Changing a minibinder against bis(5'-nucleosyl)-tetraphosphatase

Our target was the asymmetrical bis(5'-nucleosyl)-tetraphosphatase of bilaterian animals, an enzyme that cleaves diadenosine tetraphosphate.

Target sequence: MAVRACGLIVFRLLANCVPPKDNIEYLLLQTSYGKHHWTPPKGHVDPGEDDLTTALRETQEEAGLTAEHLRVIDGFVQQLRYEVQGKPKEVLYWLAELRDPETELTLSDEHQDYRWARLEDACSLAQYKDMQDTLRAAHQYLETWKHKQ

We began with a 66-residue minibinder: QKNYSPRERLRRRLLFRIRKRRRRVGGSTPLLRITAAQVAAMTDEEAEAHLQQLYKEDGYNPDRDP

Computed backbone of the complex, before any changes:
């Protein structure tokens, strides 16, 4: 049976951005171990917990952001599948806005740094093609979404 | 971020993974019963072996998973 993890692509909208149309930044966390890779917050589903609840709980544990800080964006979920040592793994990402772009994060010991990055920089930090594709899909979705706001 | 030695980081990492596993599957299996004192007493080789076993069993890739 596949191991399942759920996370949030957390973004913020900048005021007074240059250029104004490029006003979206994505949250990436840097692990304090291993190769110090960069990812959005995520973690394994707990028994009896639904996927979105998992994503929100892991975001709070890893970044100190509670459901009150966040606006989950309707209509977006992306699935990644890969193998870890022969076992299938499934990761689901929802999309959430940080309501106050200046909110300070509180990282757990598992992360040593965080960064708000525009799309191309976020993709550079993430490195893995499937995560990069996921960030680009989120960005395309948000370009449509923010015109409705 | 606190400035822990590599030995301290290894033990903190192992305890973190044990607590995450315990939350998912309950605390009755032998690996899930390992205490903080037992982790502190392990050699680096023992702690690393336990950590690698948890990674394998949980389907966790330390180079792409948080």
């Amino acid at each position: 049976m596949a191991v399942r993890a759920c996370g949030l692509i957390v973004f913020r909208l900048l005021a007074n951005c240059v250029p104004p149309k490029d006003n979206i930044e994505y949250l990436l966390l840097q692990t304090s171990y291993g190769k110090h890779h960069w990812t959005p917050p995520k973690g394994h589903v707990d028994p009896g917990e639904d996927d979105l609840t998992t994503a929100l709980r892991e975001t709070q544990e890893e970044a100190g952001l509670t459901a009150e800080h966040l606006r989950v964006i309707d209509g977006f979920v992306q699935q990644l599948r890969y193998e870890v040592q022969g076992k299938p793994k499934e990761v689901l990402y929802w999309l959430a806005e940080l309501r106050d772009p200046e909110t300070e994060l509180t990282l757990s010991d598992e992360h040593q740094d965080y960064r708000w990055a525009r799309l191309e920089d976020a993709c550079s930090l993430a490195q893995y093609k499937d995560m990069q594709d996921t960030l680009r899909a989120a960005h395309q979705y948000l370009e449509t979404w923010k015109h409705k706001q | 971020q606190k400035n822990y030695s590599p030995r301290e980081r290894l033990r903190r990492r192992l305890l973190f993974r044990i607590r995450k596993r315990r939350r998912r599957v309950g605390g009755s299996t032998p690996l899930l019963r390992i205490t903080a004192a037992q982790v502190a007493a392990m050699t680096d080789e023992e702690a690393e072996a336990h950590l690698q076993q948890l990674y394998k069993e949980d389907g966790y890739n330390p180079d792409r998973d948080p």

The site on the target mixed acidic residues, such as Glu58, Glu61, Asp109 and Glu110, with a region lined by Tyr33, His37, Lys42, Tyr82 and Lys89. The binder's first helix faced the acids, and its C-terminal loop reached into that second region. Every structure and binding effect here was computed, and none was measured.

1. We first tried D63W. In the C-terminal loop, the binder's Asp63 had formed a salt bridge with target Lys35 and a backbone hydrogen bond to Tyr128. The model suggested that the change lowered affinity. The variant could not be placed reliably, but a bulky, neutral ring was plausibly a poor substitute for a small acid beside a lysine.

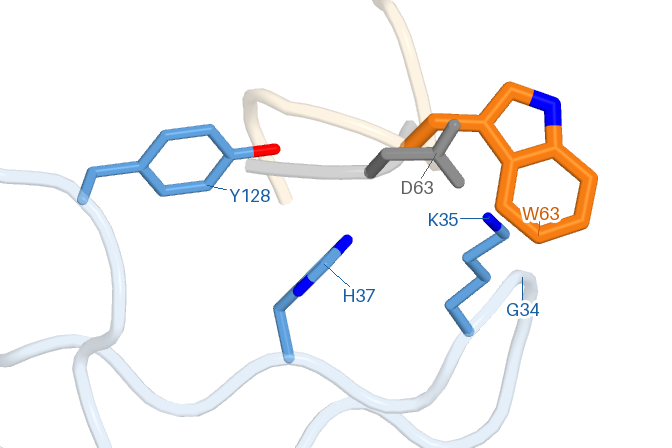
D63W near target Lys35, His37 and Tyr128, with the old side chain gray, the new one orange and the target's residues blue. In every panel, a dashed line is a polar contact in that particular model; some don't hold up in repeat predictions, and the text doesn't count them.

2. Next came K20R and R23N, in the first helix. Lys20 had paired with target Glu58 and Glu61, and Arg23 with Asp46 and Glu61, both near the target's like-charged Arg57. According to the prediction, this variant bound worse than the working design. Its position was uncertain; losing Arg23's charge may have hurt, though neither change was tested alone.

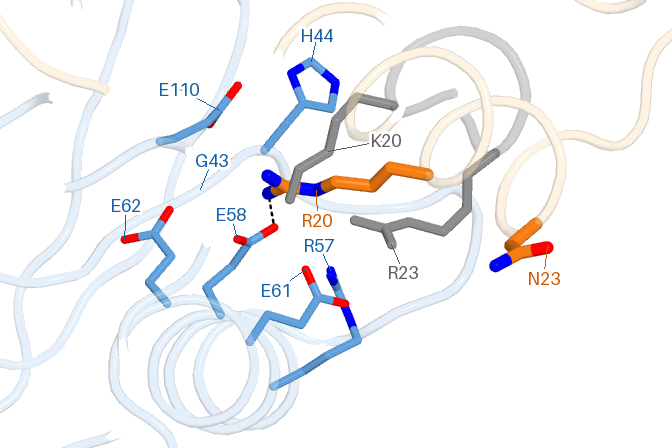
K20R and R23N near target Arg57, Glu58 and Glu61.

3. R13K altered a first-helix arginine that had rested against target Tyr33. When assessed, the binder was predicted to underperform the working design. No dependable arrangement emerged. Since lysine kept the charge, arginine's reach or flat guanidinium group probably mattered.

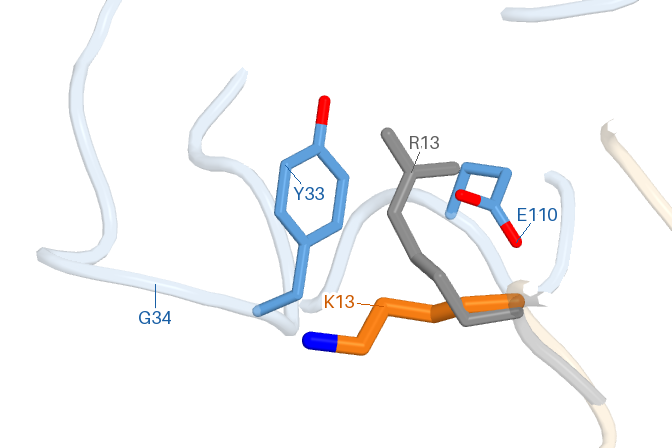
R13K, overlaid on the earlier design's pose, near target Tyr33 and Glu110.

4. F16A and D63T replaced the first helix's Phe16, which lay against target Glu110, and Asp63, the partner of target Lys35. The computed verdict: a worse binder. Its placement was unresolved. Either the smaller side chain at 16 or, again, the missing acid at 63 could have been responsible.

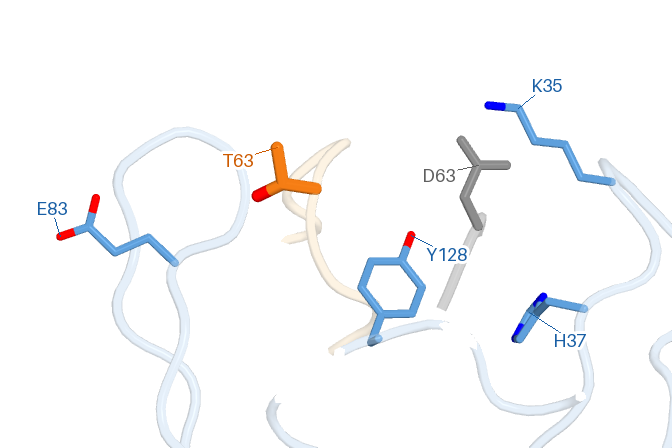
D63T, overlaid on the earlier design's pose, near target Lys35, His37 and Tyr128.

5. We then combined R23A with D65H. Arg23 had bridged to target Asp46 and Glu61, while the loop's Asp65 had paired with Lys42 and Lys89 and hydrogen-bonded to Tyr82. With these changes, the complex was expected to be less stable. The model gave no trustworthy geometry, but both changes removed charges that had complemented the target.

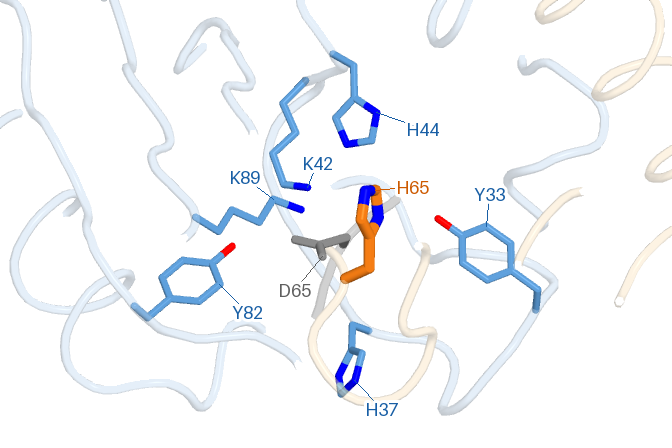
D65H near target Lys42, Tyr82 and Lys89.

6. This design carried R12E, R13Y, G59A and D65E. Arg12 had paired with target Asp109, Arg13 had touched Tyr33, Gly59 had made a backbone hydrogen bond to Lys89, and Asp65 had engaged Lys42 and Lys89. Binding probably deteriorated, the model indicated, and the pose was unclear. An acid facing Asp109 was one suspect among several.

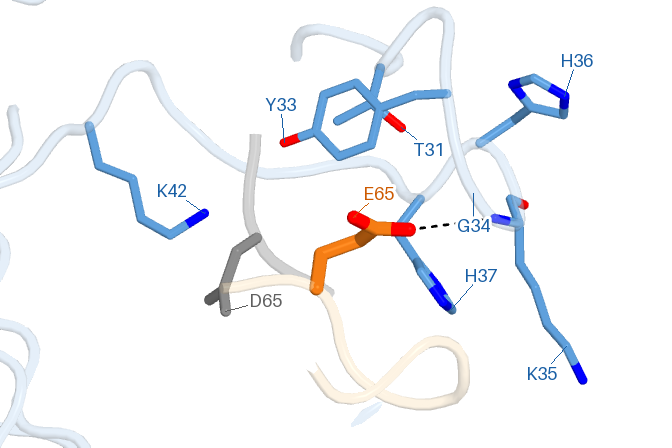
D65E near target Tyr33, His37 and Lys42.

7. R24I and Y60F replaced the first helix's Arg24, against target His44 and Pro47, and the loop's Tyr60, hydrogen-bonded to Tyr33. The model suggested that affinity stayed about where it was. Ile24 met target Asp46 and Pro47, Phe60 leaned on Tyr33, and the binder's Arg23 no longer nestled against Asp46. Nonpolar contact apparently sufficed here, but the starting sequence remained the working design.

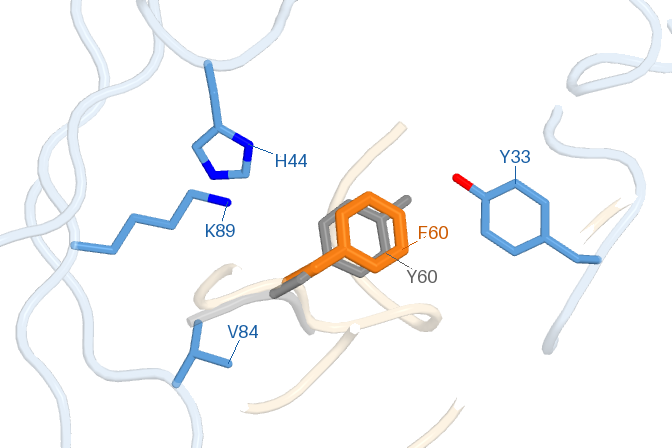
Y60F near target Tyr33, His44, Val84 and Lys89.

8. Next were R12I, K56L, N61Q and D65N. Arg12 had bridged to target Asp109, Lys56 in the third helix had touched Gln85, the loop's Asn61 had touched Val84, and Asp65 had paired with Lys42 and Lys89. According to the prediction, the variant bound worse. It had no reliable placement; neutralizing positions 12 and 65 was a possible cause.

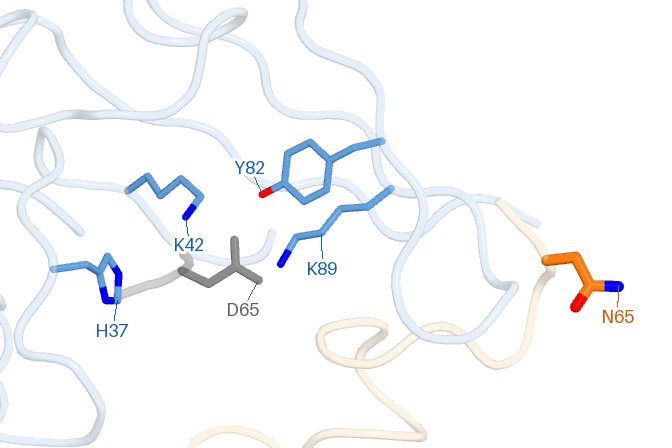
D65N, overlaid on the earlier design's pose, near target Lys42, Tyr82 and Lys89.

9. N61D and P66Q both lay in the C-terminal loop. Asn61 had rested on target Val84, and Pro66 on Lys42 and Glu62. On assessment, the binder was predicted to outperform the working design by a wide margin, and took its place. Asp61 still touched Val84. Gln66 hydrogen-bonded to target Thr39, Lys42, Glu62 and the Pro40 backbone, and reached His111. Its amide, able to donate and accept hydrogen bonds, offered the likelier explanation, although the changes came together.

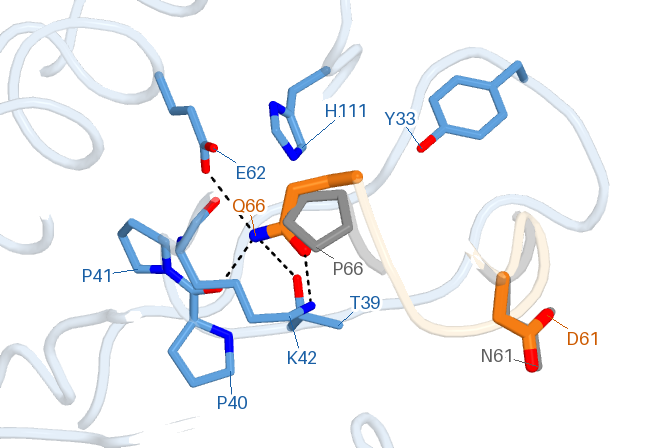
P66Q and N61D, with target Thr39, Pro40, Lys42, Glu62 and His111.

10. We next made F16R, G27L, A47V and Q66P. Phe16 had touched target Glu110, and Gln66 had bonded to Thr39, Pro40, Lys42 and Glu62. The binder's Gly27, in a loop, and Ala47, in the third helix, had no steady contact. The prediction: a far worse binder. Arg16 gained a salt bridge to Glu110, while the binder's Arg13 lost its own and Lys20 lost its bridge to Glu61. Leu27 and Val47 stayed clear of the target. Pro66 made no hydrogen bonds, which supported, without proving, the importance of glutamine.

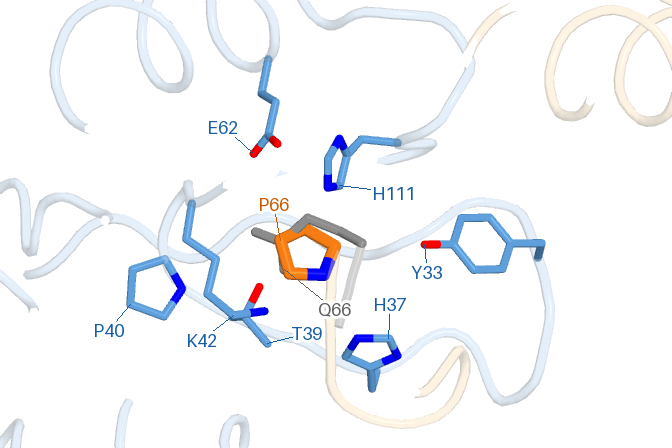
Q66P near target Thr39, Pro40, Lys42 and Glu62.

11. R9H, R12Q, F16Q and D61E followed. In the first helix, Arg9 had grazed target Ser32, Arg12 had paired with Asp109 and Phe16 had touched Glu110; Asp61 had met Val84. Given these changes, the complex was expected to be much less stable. Its geometry was uncertain, but removing positive charge near the target's acidic loop may have contributed.

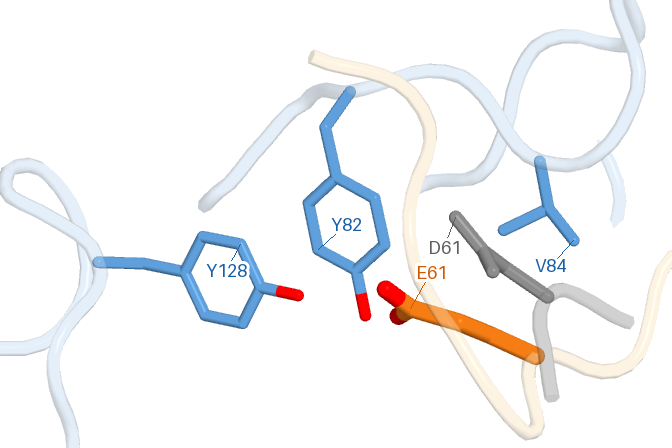
D61E near target Tyr82, Val84 and Tyr128.

12. R13I stood alone. By now Arg13 both lay against target Tyr33 and formed a salt bridge with Glu110. For this variant, modelled binding deteriorated sharply, with no credible pose. Together with the lysine result, this suggested that the position needed arginine's shape as well as its charge.

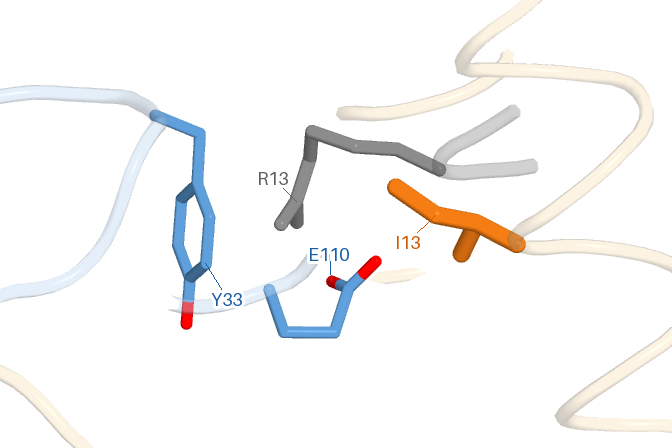
R13I, overlaid on the earlier design's pose, near target Tyr33 and Glu110.

13. K56E reversed the charge of the third-helix lysine that lay against target Gln85. The model suggested that it left affinity far lower. Glu56 only brushed Gln85, and first-helix contacts shifted, with the binder's Arg17 replacing Arg13 as partner to target Glu110. These contacts did not readily explain so large a drop.

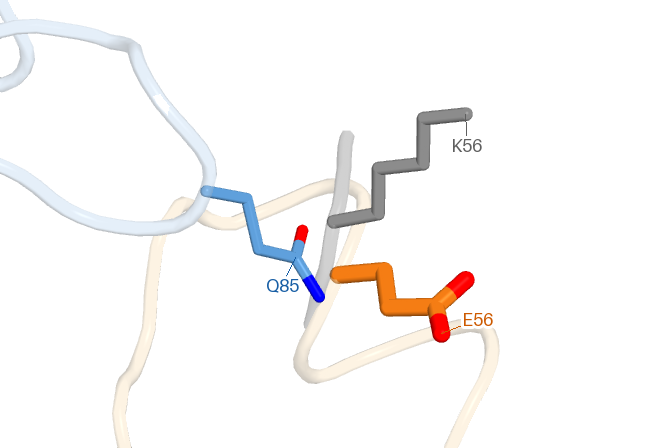
K56E beside target Gln85.

14. K56E returned with G59F, replacing the lysine against target Gln85 and the loop glycine whose backbone bonded to Lys89. According to the prediction, the variant bound worse than the working design, though the loss was smaller than with K56E alone. Glu56 made a backbone hydrogen bond to Gln85, and Phe59 settled against target Val3, Val84, Gln85 and Lys87. Covering that partly nonpolar surface probably recovered some ground.

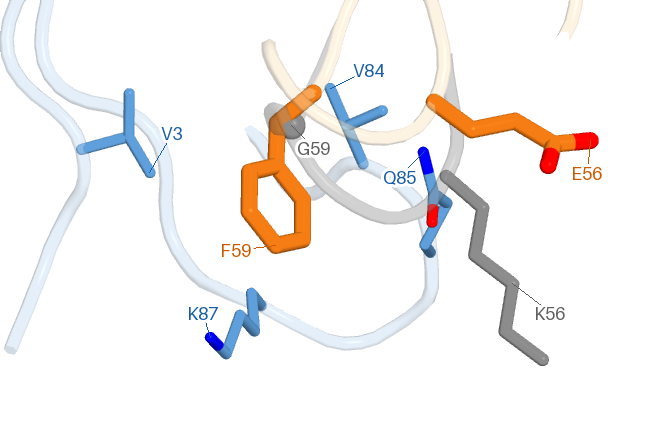
G59F and K56E near target Val3, Val84, Gln85 and Lys87.

15. L32S changed a binder loop leucine with no lasting target contact. When assessed, the variant was predicted to outperform the working design, and we carried it forward. Ser32 made no lasting contact either, so the interface did not explain the gain; perhaps a small polar residue suited the loop better.

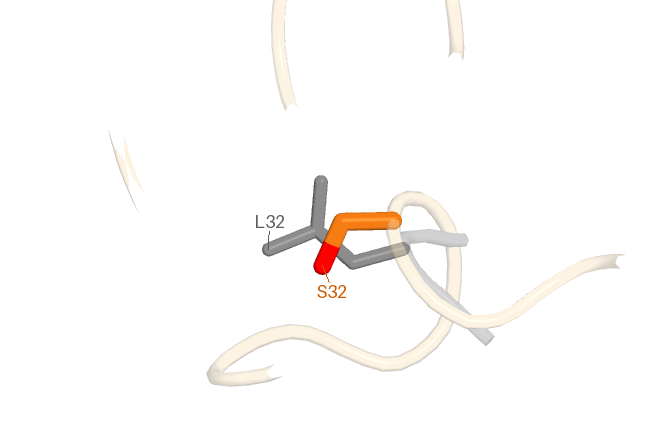
L32S, with no target residue close enough to be drawn.

16. Then came R13E, K56R, R64V and Q66R. Arg13 had engaged target Tyr33 and Glu110, and Lys56 had touched Gln85. The loop's Arg64 had lain against Tyr82 and Tyr128 and paired with Asp130, while Gln66 had bonded around Thr39 and Glu62. The computed result: a much worse binder, which could not be positioned with confidence. Several well-connected side chains went at once, so none could be singled out.

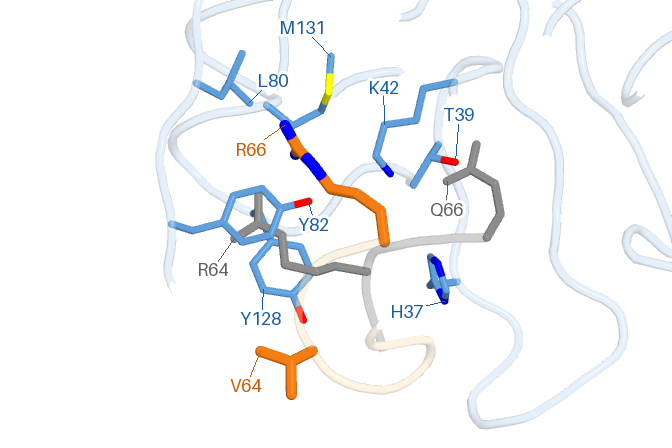
Q66R and R64V, overlaid on the earlier design's pose, near target Thr39, Lys42, Tyr82 and Tyr128.

17. This design combined F16R, A47V, K56E and G59F. Phe16 had touched target Glu110, Ala47 had no steady partner, Lys56 had met Gln85, and Gly59 had bonded to Lys89. With these changes, the complex was expected to be more stable, and this became the working design. Arg16 touched target Ser108 and paired with Glu110, while the binder's Arg9 gained a salt bridge to Asp109. Glu56 and Phe59 repeated their contacts from design 14, and Val47 made none. Added charge facing the acidic loop may have helped, but no change was isolated, and all had appeared in poorer designs.

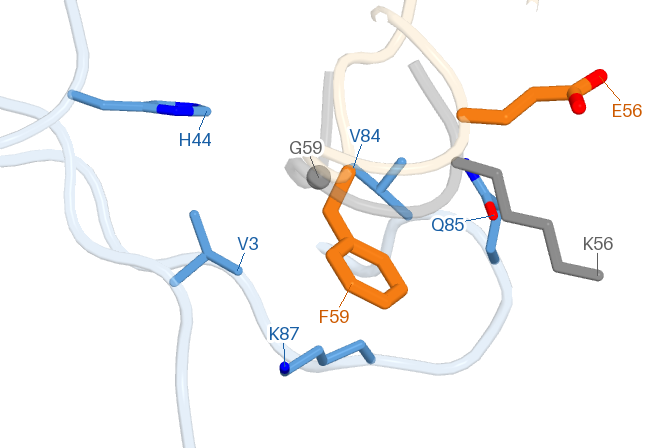
G59F and K56E near target Val3, His44, Val84, Gln85 and Lys87.

Design 17 was the best overall, with a confidently modelled interface and far better predicted binding than the start. It carried F16R, L32S, A47V, K56E, G59F, N61D and P66Q.

Final sequence: QKNYSPRERLRRRLLRRIRKRRRRVGGSTPLSRITAAQVAAMTDEEVEAHLQQLYEEDFYDPDRDQ

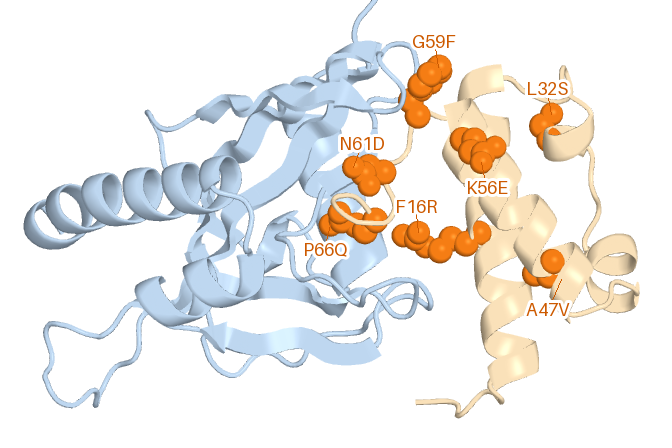
The whole final complex, with the target pale blue, the binder pale orange and side chains that differ from the start as orange spheres.

So what did this target want? The predictions favored a positively charged first helix, with binder arginines at 9, 12, 13, 16 and 17 facing target Asp109 and Glu110, and Lys20 and Arg23 facing Glu58, Glu61 and Asp46. The evidence was clearest for Arg13, where both lysine and isoleucine fared worse.

In the binder's C-terminal loop, they favored Asp63 beside target Lys35, Arg64 reaching Asp130, Asp65 between Lys42 and Lys89, and a hydrogen-bonding glutamine at 66, though most of these were only changed alongside others. An aromatic ring at binder position 59 suited the patch around target Val84, at least alongside Glu56. Positions 24 and 60 tolerated nonpolar side chains, and serine was preferred to leucine at 32. The predictions argued against stripping charge from the first helix, replacing the acids at 63 and 65, restoring proline at 66, or introducing Glu56 on its own.